# Reshaping a minibinder against a bacterial truncated hemoglobin

A histidine, one helical turn from an arginine, stood out at this site, giving a polar rim to a surface rich in aromatic and aliphatic side chains. The target was a group 1 truncated hemoglobin from Pseudomonadota, and its partner was a helical minibinder of 89 residues.

Target sequence: MMATTIFERAGGFSAVRKIVADFYDRLLDDVTLQKYFANIDMARLIDHQTQFVSSMMGGPGEVSNDSLRKAHERLNINKADFIKLAGILRDTLEDHGLPDEAVQHIYDAVMARETFIVSKK

Starting binder: SSRVNVRSLLRALELLFLIFGGFDAESLTRDLFEDESVEELEESIEEVKDYIREFKELVGDDPNELARRFIELLERMVEVLEELKREKQ

A model of the two together, with the target as the first chain:
């Protein structure tokens, strides 16, 4: 399997770090999404997630959605907020210069997960 | 000073798992929970276990691969929290 992760297409560790940091900055600035990150040490979370993502740069694609066909409604994230989060991710990737094809592929993969994991509130 | 808000963290980890495919359960858990007391760790362990139970009930007996991986990451968090608790006793 060819590795097609967002992070290989972004061009390495430095690019990944900028994308992850910018994505979180946008989430923390969003008045409806920031609640999901309240009372968390965001600096430590960002550090760990950037390291995790960077360590997976040659690994398998993690945005595959083939195994999510069952409809399950209960995660702690409502549908509208998940859609907005996915939109912010798309916008962040576009602003950092990823090709349209890659951005659309990632967005579709994230949105496919919405029907299986989004909670009701 | 407040203890780690486990429900908030798990909500954030659901989002991170959906977006990035995972997180480093061991290093993240050790770093975020290192200052919790034995009593706080006991509460945190029970909250994560409750969340796992609720998630397993939602996804049923034959969860898809992504749900299984998320459950495994959460179970690893519980293991690390138990290790931290033992280290403080």
């Amino acid at each position: 399997m060819m590795a097609t992760t967002i992070f290989e297409r972004a061009g390495g560790f430095s690019a990944v770090r900028k994308i992850v940091a910018d994505f979180y900055d946008r989430l923390l600035d969003d008045v409806t999404l920031q609640k999901y990150f309240a009372n968390i040490d965001m600096a430590r979370l960002i550090d760990h997630q950037t390291q995790f993502v960077s360590s997976m740069m040659g690994g398998p694609g993690e945005v595959s959605n083939d195994s999510l066909r069952k409809a399950h409604e209960r995660l702690n994230i409502n549908k509208a907020d998940f859609i907005k989060l996915a939109g912010i991710l798309r916008d962040t990737l576009e602003d950092h210069g990823l090709p349209d094809e890659a951005v659309q592929h990632i967005y579709d993969a994230v949105m496919a997960r919405e029907t299986f994991i989004v909670s009701k509130k | 000073s407040s203890r780690v808000n486990v429900r908030s963290l798990l909500r954030a980890l659901e989002l991170l798992f959906l977006i990035f495919g995972g997180f480093d359960a061991e290093s993240l858990t050790r770093d975020l929970f290192e200052d919790e007391s034995v009593e706080e760790l006991e509460e945190s362990i029970e909250e994560v276990k409750d969340y796992i139970r609720e998630f397993k009930e939602l996804v049923g007996d034959d969860p898809n691969e992504l749900a299984r991986r998320f459950i495994e990451l959460l179970e690893r968090m519980v293991e690390v929290l138990e290790e931290l608790k033992r280290e403080k006793q």

All structures and outcomes here were computed predictions, not laboratory measurements.

At the start, the binder's first helix laid Leu15, Leu18, Ile19 and Phe20 against hydrophobic target residues, while its second helix presented Asp31 to the target's His48 and Arg44. A script chose the mutations, and each design was compared with the baseline, the best binder up to that point.

## Design 1: A12K and D31Y

The binder bearing A12K and D31Y was predicted to stick to the target less well than the baseline. No reliable pose emerged. Binder Ala12 had rested on target Phe37, an awkward neighbor for a charged lysine. Binder Asp31 had formed a salt bridge with target Arg44, which tyrosine could not reproduce. Either change could have been responsible.

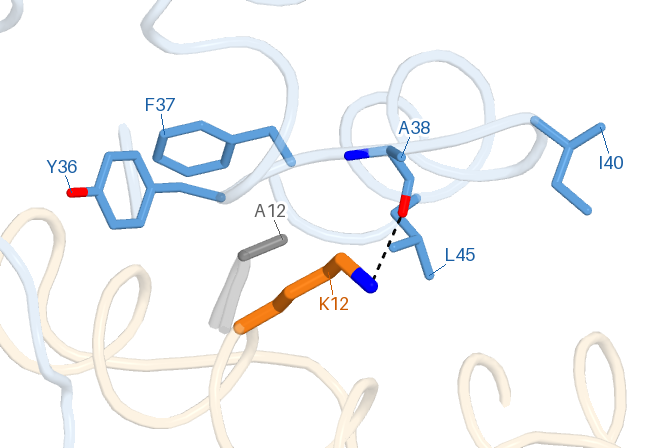
A12K near target Tyr36, Phe37 and Ile40, with the old side chain gray, the new one orange and target residues blue. The close-ups each come from a single predicted structure, whose polar contacts are dashed; the text counts only contacts that most of the models share.

## Design 2: E14Y and L66F

E14Y with L66F rendered the binder less potent in the prediction, and its placement became uncertain. Binder Glu14 had touched target Leu75 and hydrogen-bonded to the backbone of Asn76, while binder Leu66 had leaned on target Leu68. Rigid aromatic rings may have fitted these spots poorly.

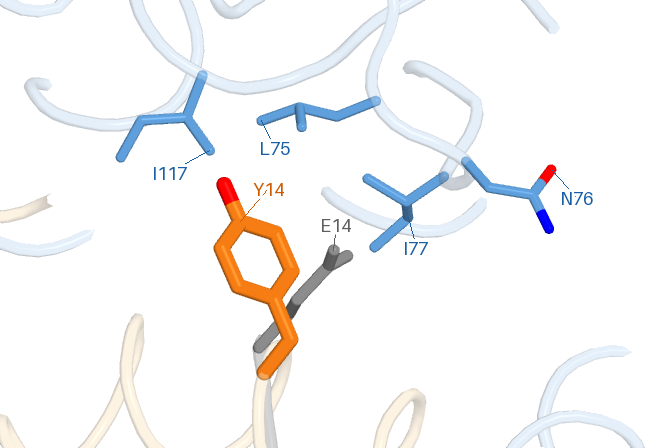
E14Y beside target Leu75, Asn76, Ile77 and Ile117.

## Design 3: R11P, L16H, N64K and L66V

Together, R11P, L16H, N64K and L66V were expected to lower affinity. The complex could not be modelled with confidence. Proline was a natural suspect, since it disrupts helical hydrogen bonding and replaced a binder arginine that lay against target Tyr36. However, the binder also gave up the leucines touching target Tyr24, Leu45 and Leu68. Its Asn64 had only grazed the target.

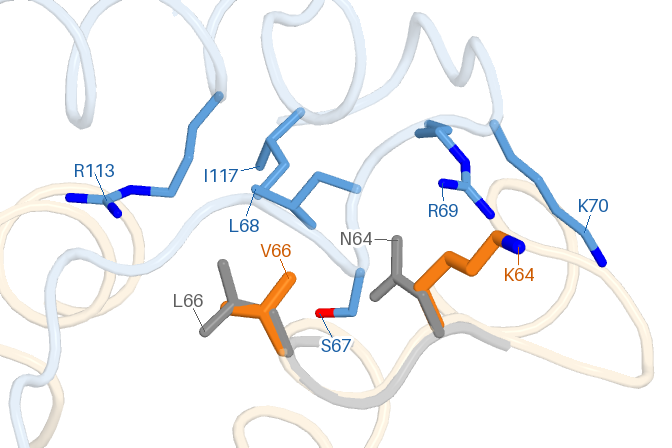
N64K and L66V, laid onto the baseline pose, near target Leu68, Lys70 and Arg113.

## Design 4: E14W, I19L, D24E and V59Y

Frankly, the E14W, I19L, D24E and V59Y mutant looked like a step backward in the prediction, with no dependable pose. Binder Ile19 had nestled against target Leu85 and Val110, where even an isomer might pack differently, and tryptophan added considerable bulk at position 14. Binder Asp24 and Val59 had been marginal to the interface.

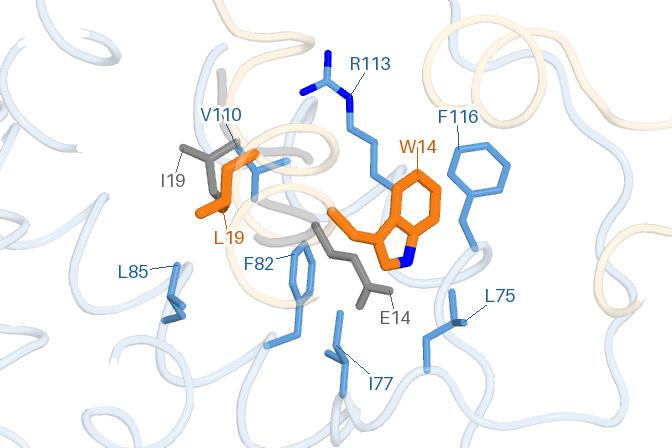
I19L and E14W among target Ile77, Phe82, Leu85 and Val110.

## Design 5: E14L, L16G, L32F and L58E

So, the E14L, L16G, L32F and L58E variant versus the baseline: the variant was predicted to bind far tighter. It became the new baseline.

Binder Leu14 traded the glutamate's contacts for packing on target Ile77 and Ile117, a sensible match of aliphatic surfaces. Binder Phe32 kept the leucine's contact with target Arg44 and extended to Ile40 and Leu45. Binder Leu58 had merely rested against target Arg74, whereas Glu58 formed a salt bridge with it and a hydrogen bond to the backbone of His72.

Binder Gly16 surrendered the leucine's packing on target Tyr24 and Leu45, but binder Phe20 now reached Tyr24, perhaps using the vacated space. The gain could not be assigned to any one mutation.

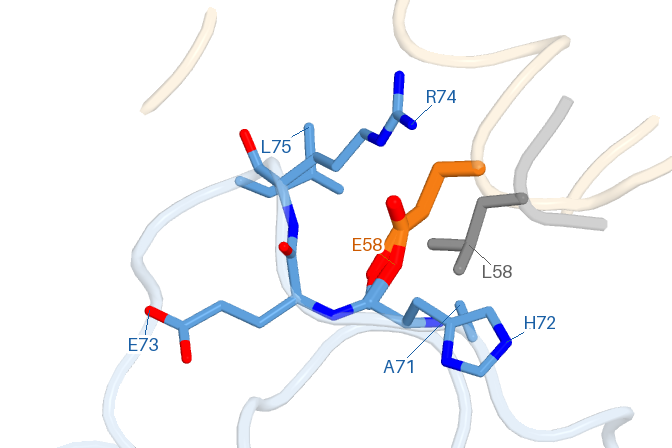
L58E beside target Ala71, His72 and Arg74.

## Design 6: L14K and G22A

With L14K and G22A, the binder was predicted to stick far less well than the baseline. It no longer found a convincing pose. Lysine brought charge to the position facing target Ile77 and Ile117. Binder Gly22 had made a backbone hydrogen bond to target Gln49 from a loop, where even a methyl group can restrict the available conformations.

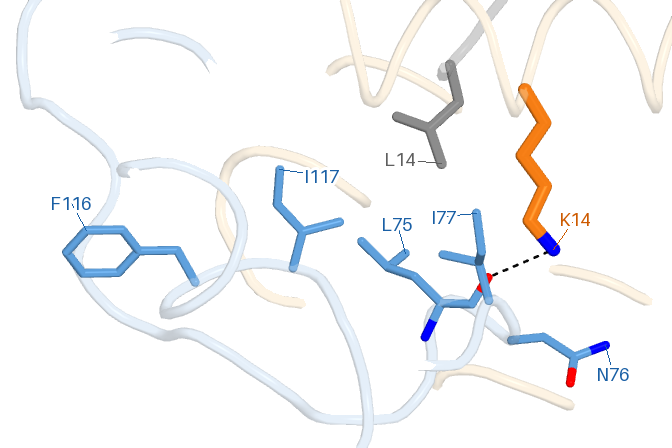
L14K near target Ile77, Phe116 and Ile117.

## Design 7: G22Y and F32Y

G22Y and F32Y left the binder much less potent in the calculation, without a trustworthy pose. The loop glycine that bonded to target Gln49 was again replaced, this time by a large ring. Tyrosine at binder position 32 also added a hydroxyl where phenylalanine had met target Ile40, Arg44 and Leu45, so the two effects were confounded.

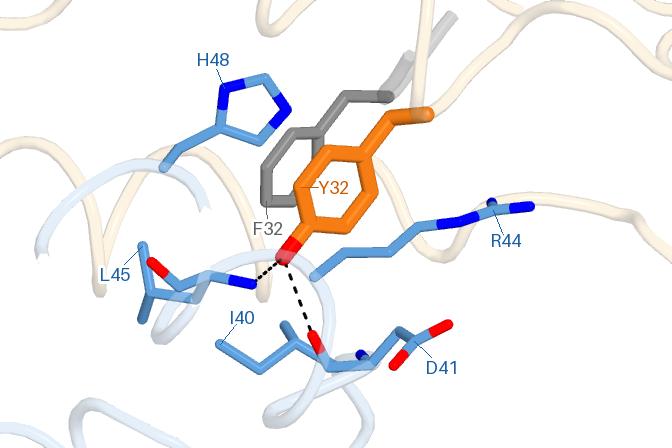
F32Y near target Ile40, Arg44 and Leu45.

## Design 8: N5Y and L9S

N5Y and L9S were expected to reduce affinity. Binder Asn5 had packed against target Asn39, which the tyrosine only brushed. Binder position 9 hardly touched target Ile40 as either leucine or serine. Elsewhere, binder Phe32 lost Ile40, while binder Asp31 regained a backbone hydrogen bond to target Arg44. Looser packing along this edge may have outweighed that bond.

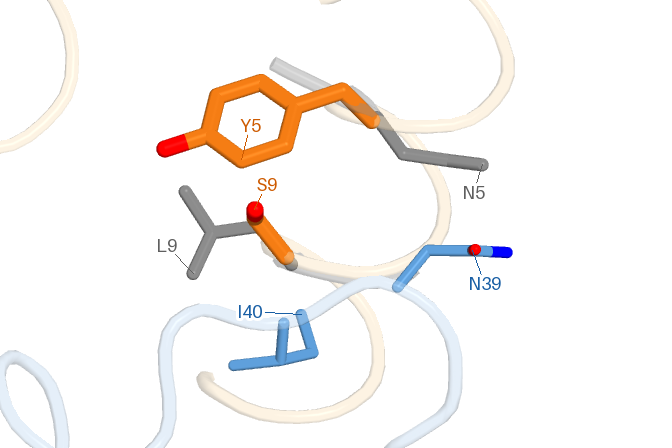
N5Y and L9S beside target Asn39 and Ile40.

## Design 9: D24K and L73F

On balance, the D24K and L73F mutant looked like an improvement in the prediction, and both mutations were carried forward. Their own contacts explained little. Binder Lys24 skimmed target Phe52 and Ser55, much as the aspartate had skimmed Phe52, and binder position 73 had no consistent target contact before or after.

The effect may have been indirect. Binder Phe20 gained target Leu89, and the binder's Phe23 settled against target Leu45 and His48, although some packing on target Ile40 and Phe116 was lost.

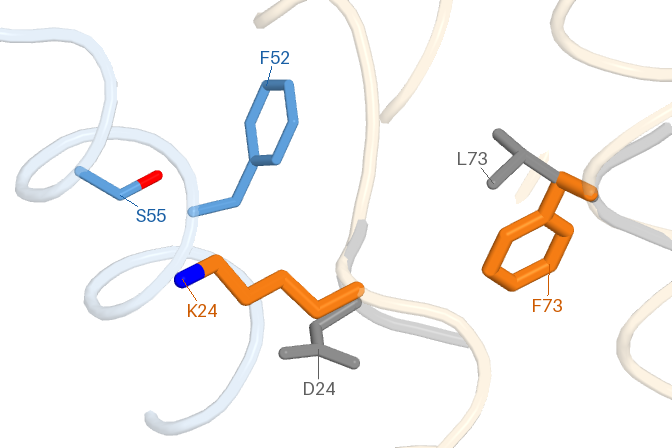
D24K and L73F, with target Phe52 and Ser55 drawn.

## Design 10: L18E, I19V, G21F and L28H

Set against the baseline, the L18E, I19V, G21F and L28H variant was predicted to bind far more weakly. Its position on the target was unresolved. Glutamate put a charge where binder Leu18 had met target Leu68 and Phe82, and valine shortened a side chain that had reached target Phe23, Phe82 and Leu89. Either could have undermined the hydrophobic center. The binder also acquired a ring in its loop and lost the leucine lying on target His48.

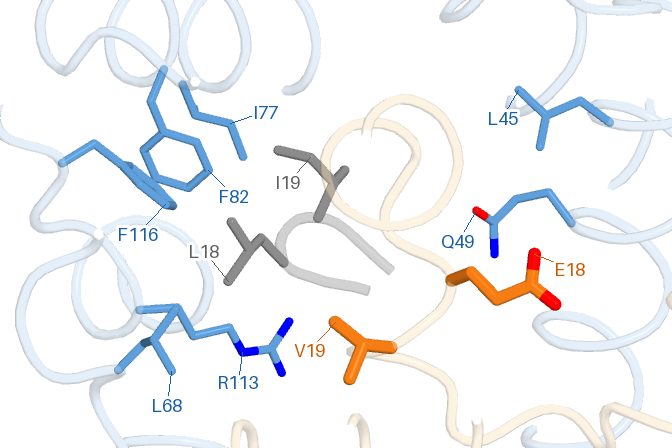
L18E and I19V, laid onto the baseline pose, near target Leu68, Phe82 and Arg113.

## Design 11: N5D and G21N

The binder carrying N5D and G21N was predicted to stick better than the baseline, and replaced it. Binder Asp5 retained the asparagine's packing on target Asn39 and added a hydrogen bond to it. Binder Gly21 had scarcely touched target Phe52, but Asn21 hydrogen-bonded to the target's Gly59 backbone and to Arg113, and rested on Val63. Binder Phe20 also picked up target Pro60.

A small amide, able to both donate and accept hydrogen bonds, plausibly suited this target loop, though neither mutation was tested alone.

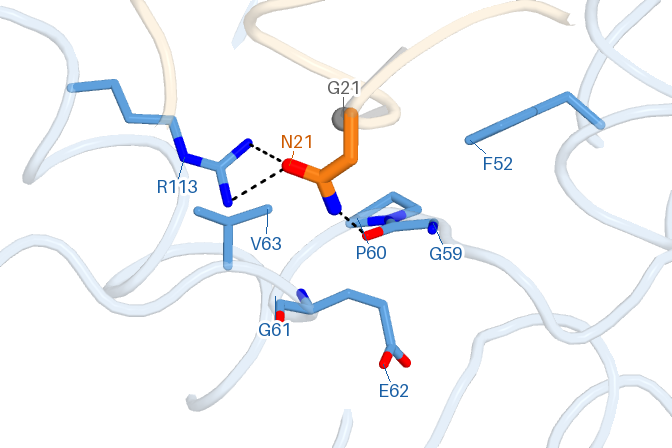
G21N among target Gly59, Pro60, Val63 and Arg113.

## Design 12: L18I and F32Y

L18I and F32Y made for a less potent binder in the prediction. Binder Ile18 kept target Phe82 and the backbone bond to Arg113, but exchanged Phe116 for packing on Arg113 and Ile117. Binder Tyr32 hydrogen-bonded to the backbones of target Asp41 and Leu45, yet no longer packed on Leu45.

Binder Ala12, Leu14 and Phe20 also lost target Ile40, Ile77 and Leu89, respectively. The new polar bonds apparently did not repay the lost hydrophobic fit.

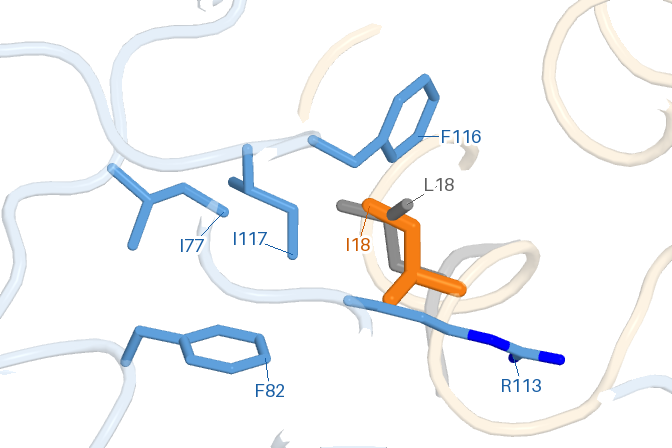
L18I near target Phe82, Arg113, Phe116 and Ile117.

## Design 13: A12I and E65Q

A12I and E65Q were expected to lower affinity sharply. Binder Ile12 kept the alanine's partners, target Phe37 and Ile40, and added Tyr24, Met42 and Leu45. At binder position 65, the change to glutamine shifted contact from target Val63 to Asp66.

Meanwhile, binder Leu14 lost target Ile77 and binder Leu15 lost target Tyr36. The larger side chain may have levered the first helix out of its seat, a reminder that extra local contact need not improve the whole interface.

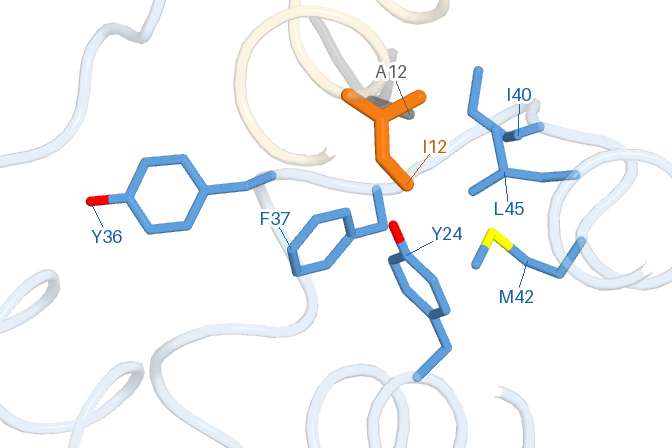
A12I among target Tyr24, Phe37, Ile40, Met42 and Leu45.

## Design 14: L9P and L28Q

Honestly, the L9P and L28Q mutant looked like a large step backward in the prediction, and no credible pose remained. Binder Leu9, by then resting on target Ile40, gave way to a proline that could distort the first helix. Glutamine offered a more polar surface where binder Leu28 had covered target His48.

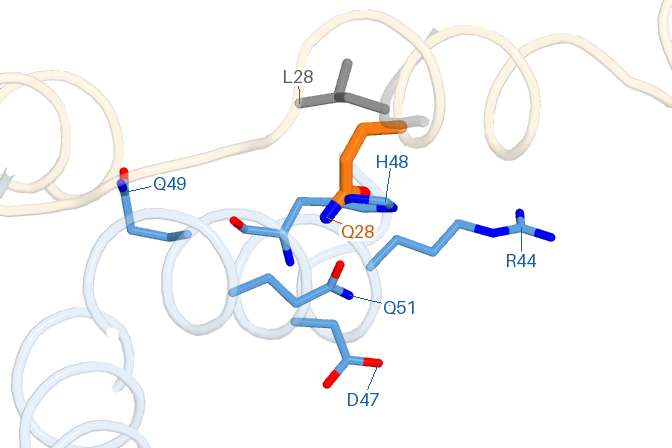
L28Q, laid onto the baseline pose, near target Arg44, His48 and Gln49.

## Design 15: D5Q, A12W, L14V and E58M

Compared with the baseline, the D5Q, A12W, L14V and E58M variant was computed to bind far more weakly. It could not be placed reliably. Tryptophan probably crowded target Phe37 and Ile40, in keeping with the other enlargements of binder Ala12. But methionine also removed the charge that paired with target Arg74, valine had less reach toward target Ile77, and glutamine replaced the aspartate bonded to target Asn39.

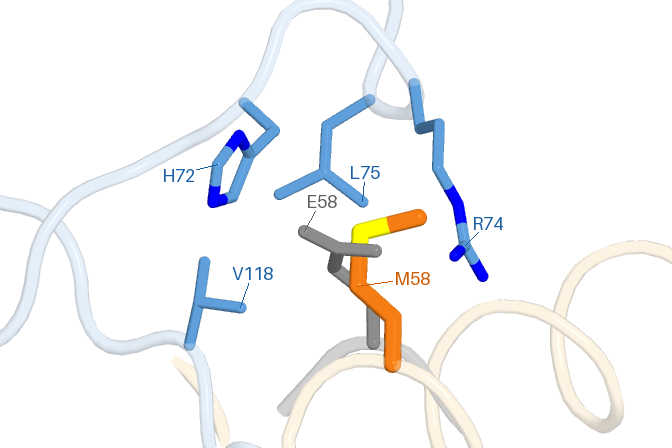
E58M, laid onto the baseline pose, beside target His72, Arg74 and Leu75.

## Design 16: G22F and L66F

The binder bearing G22F and L66F was predicted to stick much less well than the baseline, with no well-defined pose. Binder Leu66 had fitted against target Val63 and Arg113, and binder Gly22 had kept its backbone bond to target Gln49. Every design altering either position had fared worse, suggesting tight constraints, although none changed one in isolation.

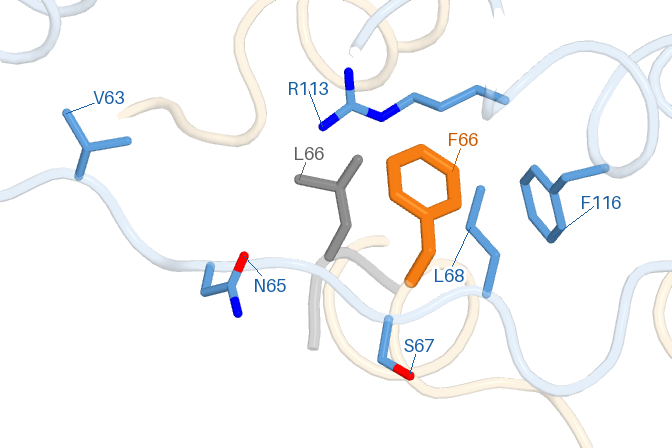
L66F near target Val63, Leu68, Arg113 and Phe116.

## The resulting binder and what the target favored

Design 11 was the best overall, carrying N5D, E14L, L16G, G21N, D24K, L32F, L58E and L73F. Its interface was modelled with confidence, and it was predicted to bind far better than the starting design.

Final binder: SSRVDVRSLLRALLLGFLIFNGFKAESLTRDFFEDESVEELEESIEEVKDYIREFKEEVGDDPNELARRFIEFLERMVEVLEELKREKQ

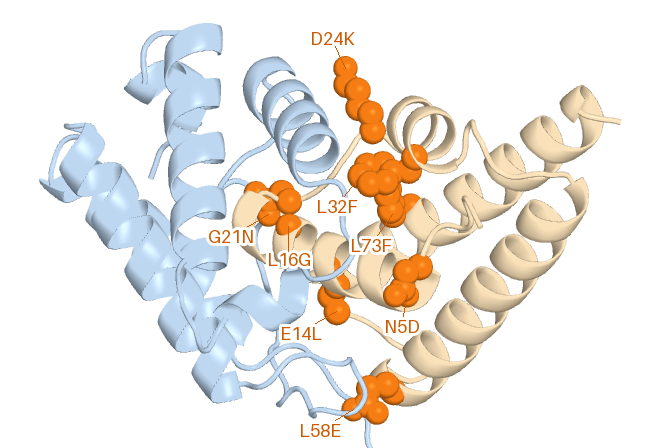
The whole final complex, with the target pale blue, the binder pale orange and side chains that differ from the start as orange spheres.

The predictions favored a closely fitted hydrophobic first helix. Binder Leu14 and Leu15 covered target Ile77, with Leu15 also reaching Tyr36, Phe37 and Leu85. Binder Leu18 and Ile19 met target Phe82, and binder Phe20 lay among target Phe23, Tyr24, Val53 and Leu89. Binder positions 12 and 22 appeared to need minimal side chains, and glycine was accommodated at 16.

Around that center, the preferred designs offered acids to the target's arginines: Asp31 and Glu34 to Arg44, and Glu58 to Arg74. Small polar residues served the target's loops, with binder Asp5 at Asn39 and binder Asn21 between Gly59 and Arg113. Binder Leu28, Phe32 and Leu66 supplied nonpolar packing on target His48, Leu45 and Val63, respectively.

Since mutations always came in groups, the cautions remained inferences. The predictions argued against proline in the first helix, charge at binder positions 14 and 18, tyrosine at 32, aromatic rings at 14 and 66, and anything larger than Ala12 or Gly22.